User: What is the target?

Advisor: It is a DUF4377 domain-containing protein from Dokdonia, possibly just one domain of it.

User: Here are the sequences.

Target: MKYKLFFFLISILAISCTADDDTEVQIRLANISEFDYTNITIRNGISYEDLEAGEVSEYQTFESSYSYMFVQLVANQDTLFIQPIDFVGESLIRGGNYTYEIEANFENNDLGSLRAILVRD

Starting nanobody: QVQLQESGGGLVQPGGSLRLSCAASGSISDMENIGWYRQPPGKQREWVATIFGNDVTKYADSVKGRFAISRDNAKNTVYLQMNDLKPEDTAVYYCNAFVDNKNSWGQGTQVTVSS

Co-folded model of the target and the binder:
């Protein structure tokens, strides 16, 4: 018995189904400022690509998240960060897709500052 | 669970110097951000200085040029060198470590700048 099949090389990305669907999140960053962001990290070491003013990143997957996160970046030649200091009693957010909107602000003169809000998509 | 212990506080005259130490129970090379905060009498806690995992340092305007943060990974210790101390620097100083999206705090060390 002879038959030939033409093999299409399909790159199948193996998606792990081990994540808990109640808490698994997809998080992207949005630069909602007028400044370009470089050296972007969240959650103490998770890197994102540089974001020009007004740009939105690709999503990254996390097993869980709180509604606000540590962020560190360079904008306007200054290192800026948000470090949440009171997580006691906070609950994990529900699973889904989110955008972390990050605004660098230099209007207070002495130090640049960041504001961030996590928005469900 | 990182445990932090501050030391090196005390009474000093204006213009004097102190060095604070923060000893950590775990390896500080795994701690990406370590910082100092202070609580002046009757006021809320305020940020003083941070050393990031890449050894970049950042300071509050009120202490720039007078304070220097550093670390010694072999000793699992972070330092705050405080020079040209002023009465307004009087506070309880707290060490903070940020690891895995969580804060750890020390118990604090008192610094008093007075004649």
């Amino acid at each position: 018995m002879k038959y030939k099949l033409f093999f299409f090389l399909i790159s199948i990305l193996a998606i792990s189904c081990t994540a808990d669907d109640d808490t698994e999140v997809q998080i992207r960053l949005a630069n909602i400022s007028e400044f370009d962001y470089t050296n972007i990290t969240i959650r103490n070491g998770i890197s994102y690509e540089d974001l020009e003013a007004g740009e939105v990143s690709e999503y990254q997957t996390f097993e869980s998240s709180y509604s606000y996160m540590f962020v560190q970046l360079v904008a306007n030649q200054d290192t800026l960060f948000i470090q949440p200091i009171d997580f006691v009693g906070e609950s994990l957010i529900r699973g889904g897709n989110y955008t972390y909107e990050i605004e660098a602000n230099f209007e207070n003169n002495d130090l640049g500052s960041l504001r961030a809000i996590l928005v469900r998509d | 669970q990182v445990q932090l212990q501050e030391s090196g506080g005390g009474l000093v005259q204006p213009g004097g110097s102190l060095r604070l130490s923060c000893a950590a129970s775990g390896s500080i090379s795994d701690m990406e951000n370590i910082g100092w905060y202070r609580q002046p009498p009757g006021k809320q806690r305020e940020w003083v200085a941070t050393i990031f995992g890449n050894d970049v340092t950042k300071y509050a305007d009120s202490v720039k040029g007078r304070f220097a943060i550093s670390r010694d990974n072999a000793k699992n210790t972070v330092y705050l060198q405080m020079n040209d101390l002023k009465p307004e620097d009087t506070a309880v100083y707290y060490c903070n470590a940020f690891v895995d999206n969580k804060n750890s705090w020390g118990q604090g060390t008192q610094v008093t700048v007075s004649s």

Where is the site?

Advisor: It spans strands and loops around target residues 42–45, 65–72, 78–87 and 110–111. Numbering is sequential along each chain, with no antibody scheme. The structures and outcomes here are all model predictions, untested by experiment.

User: The starting nanobody has no reliable pose, so its contacts are unknown. In the model, does Val99Met/Asn101Phe in CDR3 tighten or loosen the complex?

Advisor: It tightens the modelled complex and becomes the parent. Phe101 lies against target Arg43, Ser65, Tyr66, Met69 and Phe87, while Met99 only grazes target Asn44. The ring plausibly provides an anchor, though neither mutation is tried alone.

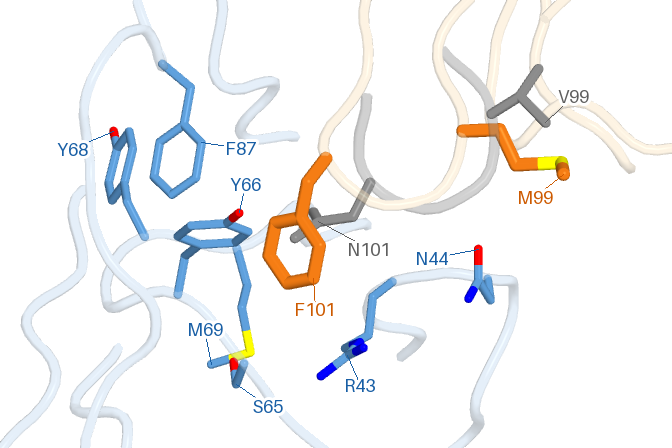
Val99Met/Asn101Phe near target Arg43, Asn44, Tyr66 and Met69, with old side chains gray, new ones orange and target residues blue. Dashes in these pictures mark polar contacts in a single prediction; some don't hold up in repeat predictions, and the text doesn't count them.

User: Phe52 in CDR2 rests on target Gln72, Thr79 and Phe81. Is Phe52Leu predicted to be beneficial, detrimental or neutral?

Advisor: Neutral, so the parent stays. Leucine keeps Gln72 and Phe81 but loses Thr79, while binder Thr50 gains contact with Phe81. The changes may offset each other.

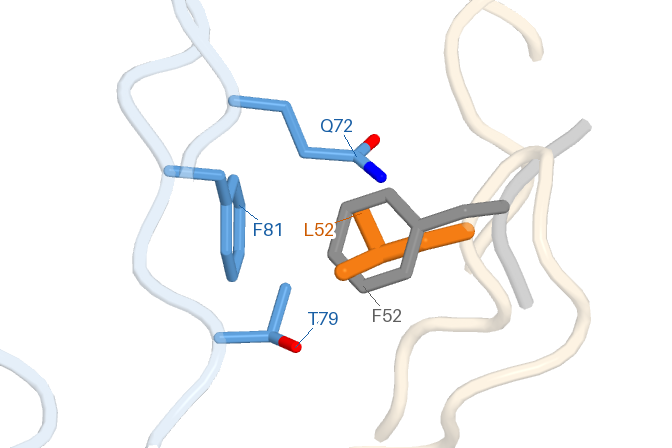
Phe52Leu with target Gln72, Thr79 and Phe81.

User: Asn33 in CDR1 touches target Phe70 and hydrogen-bonds to target Gln83. What is the predicted effect of Asn33Ala?

Advisor: Positive, and strongly so; this is the new parent. Alanine keeps Phe70 and gives up the hydrogen bond. Binder Arg45 gains a salt bridge to target Asp86, and binder Asn54 a hydrogen bond to target Gln72. A small nonpolar side chain probably lets the surfaces settle together better.

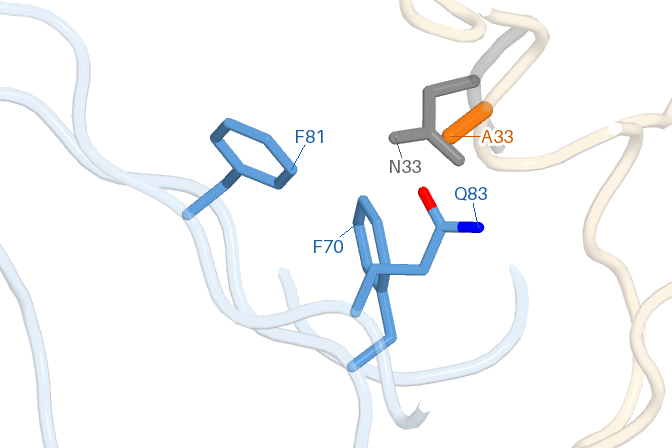
Asn33Ala with target Phe70, Phe81 and Gln83.

User: Asp100 in CDR3 only brushes target Asn44. How does Asp100Asn compare with the parent in predicted affinity?

Advisor: It matches the parent closely and is not kept. Asn100 lies against Asn44 and hydrogen-bonds to it through both backbone and side chain. Such bonds may merely replace bonds to water.

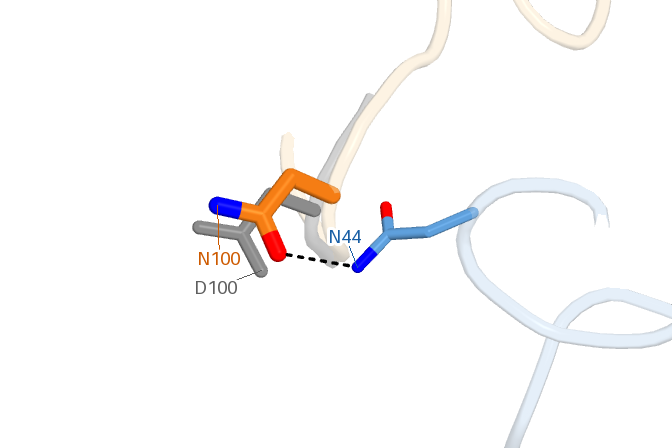
Asp100Asn with target Asn44.

User: Asn96 in CDR3 hydrogen-bonds to target Gln83, and Asp100 still skims Asn44. Does Asn96Ile/Asp100Asn tighten or loosen the modelled complex?

Advisor: It loosens it greatly in the model, leaving no reliable pose. Since Asp100Asn alone is neutral, the likely cause is isoleucine, whose side chain cannot hydrogen-bond to Gln83.

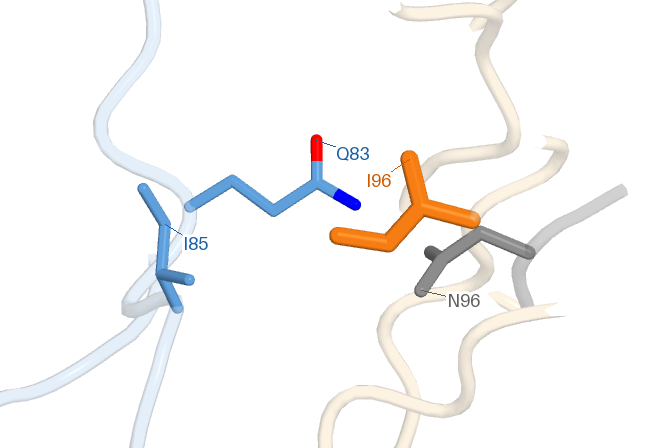
Asn96Ile with target Gln83 and Ile85.

User: In the current parent, Phe52 contacts target Phe70, Gln72 and Phe81. Which label do the predictions give Phe52Trp?

Advisor: Detrimental, by a wide margin. Tryptophan keeps Phe70 and Phe81 but loses Gln72. Binder Val56 gains contact with Phe81, but binder Trp47 loses it, Ala33 leaves Phe70, and the Arg45 salt bridge breaks. The larger ring probably pushes the interface out of register.

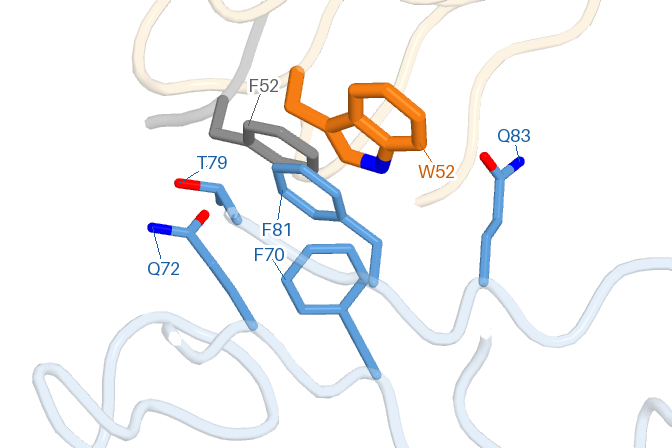
Phe52Trp with target Phe70, Gln72, Thr79 and Phe81.

User: Lys58 in CDR2 forms a salt bridge with target Asp78, hydrogen-bonds to the target's Thr79 backbone, and lies against Thr79 and Phe81. What is the predicted effect of Lys58Ser?

Advisor: Neutral, and the parent stays. Serine keeps only the hydrogen bond. Binder Phe52 gains contact with Thr79, and binder Asp61 bonds to the backbone of target Leu111. These may compensate, and the salt bridge appears dispensable.

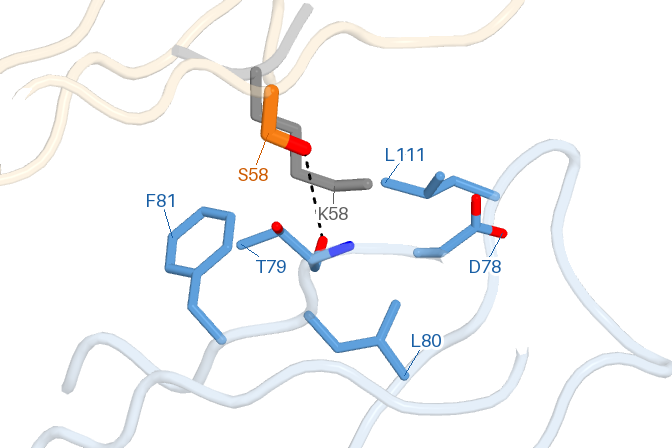
Lys58Ser with target Asp78, Thr79, Phe81 and Leu111.

User: Starting from those same lysine contacts, how does Lys58Arg compare in predicted affinity?

Advisor: It falls short of the parent. Arginine keeps both Thr79 interactions but loses Asp78 and Phe81. Serine loses those too without penalty, so arginine's bulk or the lack of compensating contacts may be responsible.

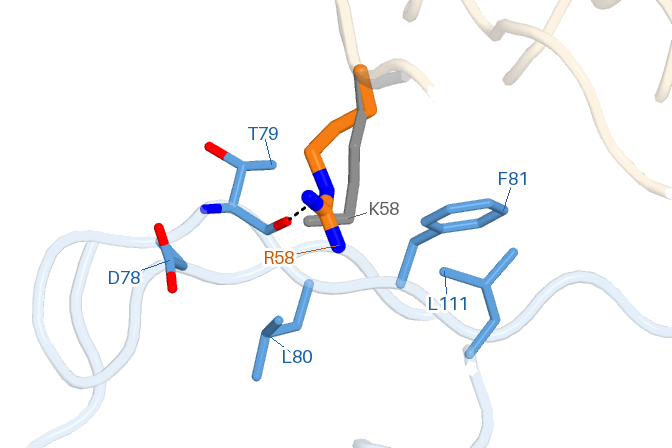
Lys58Arg with target Asp78, Thr79 and Phe81.

User: Phe98 in CDR3 sits against target Phe70, Gln83 and Pro84. Does Phe98Leu tighten or loosen the modelled complex?

Advisor: It loosens it markedly in the model. Leucine retains only Phe70, and the binder's Ala33 contact and Arg45 salt bridge disappear. A new salt bridge from binder Asp100 to target Arg43 does not make up for this. Leucine probably covers too little of the surface that the flat ring spans.

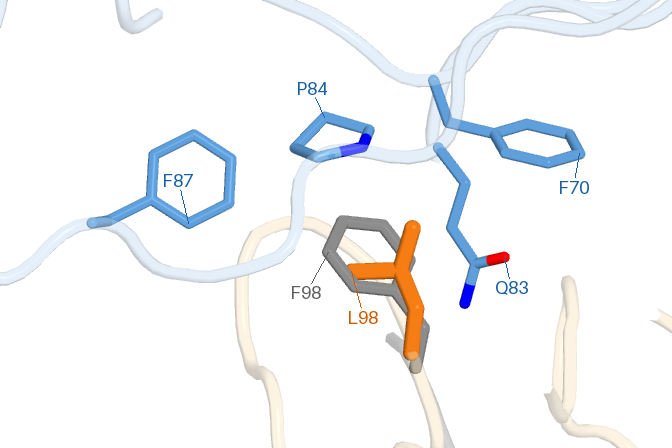
Phe98Leu with target Phe70, Gln83, Pro84 and Phe87.

User: Back to Asn96 and its hydrogen bond with target Gln83. Is Asn96Ser predicted to be beneficial, detrimental or neutral?

Advisor: Severely detrimental, with no dependable pose. Serine is polar but shorter. Taken with the isoleucine variant, this suggests the position needs both the reach and the hydrogen bonding of asparagine.

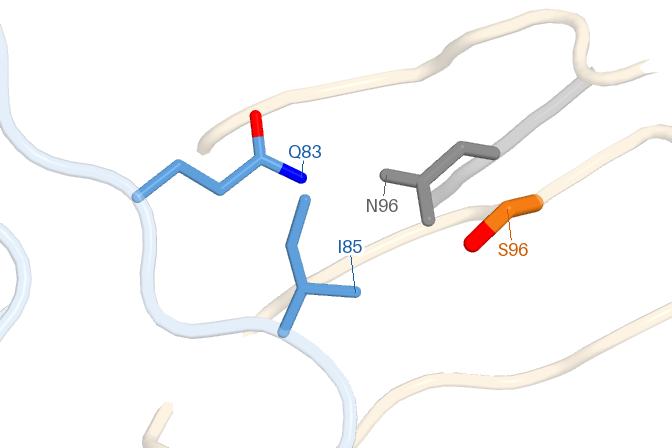
Asn96Ser with target Gln83 and Ile85.

User: Asp100 grazes target Asn44, and Phe101 contacts target Arg43, Tyr66, Met69 and Phe87. What is the predicted effect of Asp100Gln/Phe101Val?

Advisor: Strongly negative. Gln100 rests on Asn44, but Val101 reaches only Tyr66. Losing the ring's broad contact is the likelier cause, although the two mutations are not separated.

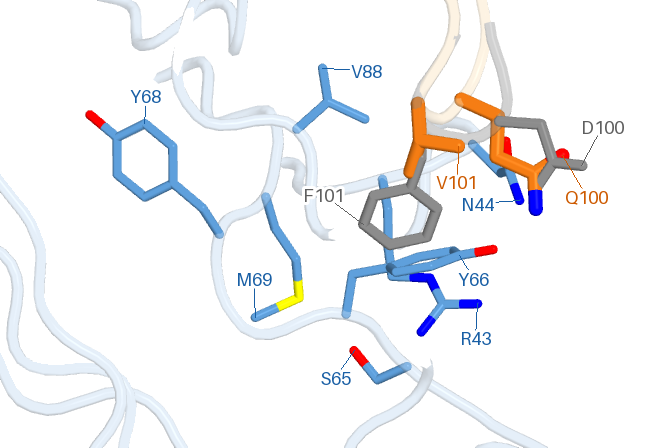
Asp100Gln/Phe101Val with target Arg43, Asn44, Tyr66 and Met69.

User: Asn54 in CDR2 hydrogen-bonds to target Gln72. Asn103 in CDR3 bonds to target Gln83 and the Pro84 backbone, and touches Ile85. How does Asn54Tyr/Asn103Thr compare in predicted affinity?

Advisor: It falls far below the parent. Tyr54 hardly reaches Gln72, and Thr103 trades its position's contacts for a bond to the Ile85 backbone. The binder's Ala33 moves from target Phe70 to Gln83, Trp47 leaves target Phe81, and the Arg45 salt bridge goes. Either mutation could cause this, since both disrupt hydrogen bonds.

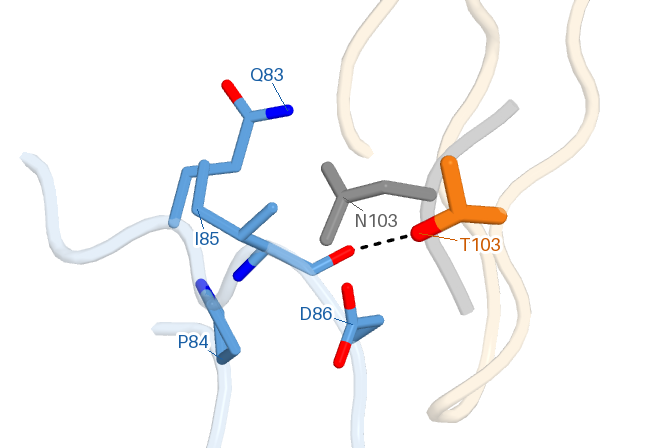
Asn103Thr with target Gln83, Pro84, Ile85 and Asp86.

User: Does Asn54Leu, replacing only that partner of target Gln72, tighten or loosen the modelled complex?

Advisor: It loosens it substantially in the model. Leu54 finds no lasting contact, binder Phe52 loses Gln72, and binder Ala33 loses target Phe70. The hydrogen bond probably helps seat CDR2, which a similarly sized hydrocarbon cannot do.

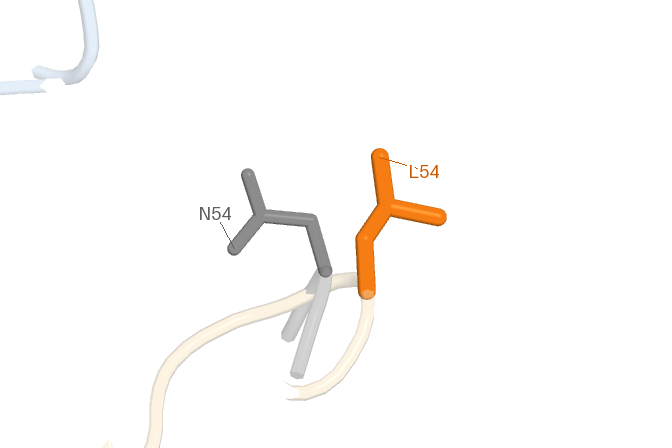
Asn54Leu, with the old binder laid onto the new pose and no target residue near enough to draw.

User: With Ala33 in place, Phe52 touches target Phe70, Gln72 and Phe81. Which label do the predictions give Phe52Leu on this parent?

Advisor: Beneficial, and it becomes the parent. Leucine keeps Gln72 and Phe81 and releases Phe70. Binder Thr50 gains Phe81, while binder Lys58 stops packing against target Thr79. The same mutation is neutral alongside Asn33, so the smaller side chain may suit the fit that Ala33 allows, though the contacts do not fully explain the difference.

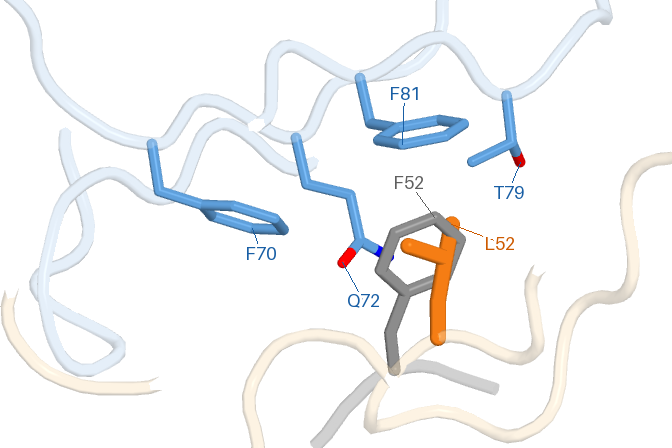
Phe52Leu with target Phe70, Gln72, Thr79 and Phe81.

User: Thr50 in CDR2 now leans on target Phe81. What is the predicted effect of Thr50Ile?

Advisor: Negative. Isoleucine still touches Phe81, and new contacts appear, including a bond from binder Tyr37 to target Gln83. However, binder Trp47 loses target Leu111, and the Asn54 bond to target Gln72 gives way to one from the binder's Gly53 backbone. The added bulk seems to displace its neighbours.

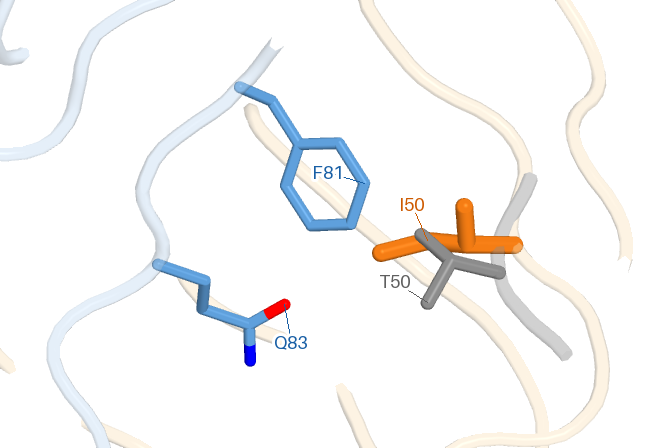
Thr50Ile with target Phe81 and Gln83.

User: Asn54 bonds to target Gln72, and Phe98 covers target Phe70, Gln83 and Pro84. How does Asn54Asp/Phe98Trp compare in predicted affinity?

Advisor: It falls short of the parent. Asp54 keeps the bond, and Trp98 keeps the ring's contacts and adds target Phe87, so the contacts do not explain the drop. Extra negative charge near an acidic target, or extra bulk, could be the cost.

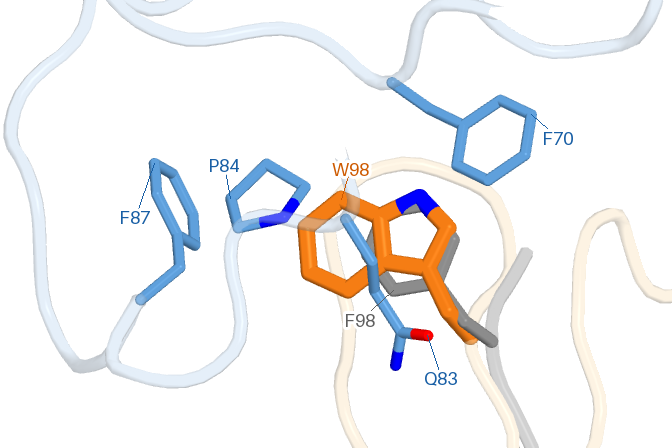
Phe98Trp with target Phe70, Gln83, Pro84 and Phe87.

User: Thr50 touches target Phe81, while Asn103 bonds to target Gln83 and the Pro84 backbone and touches Ile85. Does Thr50Ile/Asn103Leu tighten or loosen the modelled complex?

Advisor: It loosens it sharply in the model. Ile50 stays on Phe81, and Leu103 contacts target Ile85 and Phe87 but makes neither hydrogen bond. Binder Ala33 shifts from target Phe70 to Gln83. The drop exceeds that of Thr50Ile alone, suggesting that packing cannot replace Asn103's bonds.

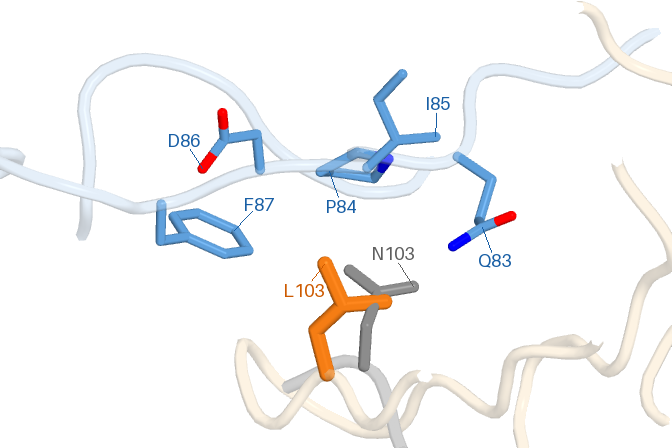
Asn103Leu with target Gln83, Pro84, Ile85 and Phe87.

User: Which design is best overall, and what does this target want from a binder?

Advisor: The best carries Asn33Ala/Phe52Leu/Val99Met/Asn101Phe. It is predicted to bind far better than the start, with a confidently modelled interface.

Final nanobody: QVQLQESGGGLVQPGGSLRLSCAASGSISDMEAIGWYRQPPGKQREWVATILGNDVTKYADSVKGRFAISRDNAKNTVYLQMNDLKPEDTAVYYCNAFMDFKNSWGQGTQVTVSS

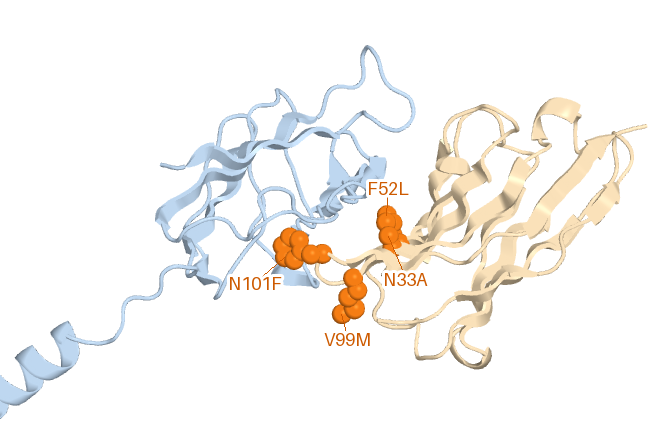
The final complex, with the target pale blue, the binder pale orange and side chains that differ from the start as orange spheres.

The predictions favor two phenylalanines in CDR3: Phe98 over target Phe70, Gln83 and Pro84, and Phe101 against target Arg43, Tyr66 and Met69. They also favor keeping the binder's hydrogen-bonding asparagines, with Asn96 and Asn103 facing target Gln83 and Asn54 facing target Gln72.

Modest side chains do best around the target's own rings: binder Ala33 against Phe70, and binder Thr50 and Leu52 against Phe81. Framework residues complete the surface, with Trp47 on target Phe81 and Leu111, and Tyr37 and Trp105 on target Ile85.

Binder position 58 tolerates serine, and position 100 asparagine. The predictions argue against adding bulk at binder positions 50, 52 or 58, shrinking the CDR3 rings, or making those three asparagines hydrophobic.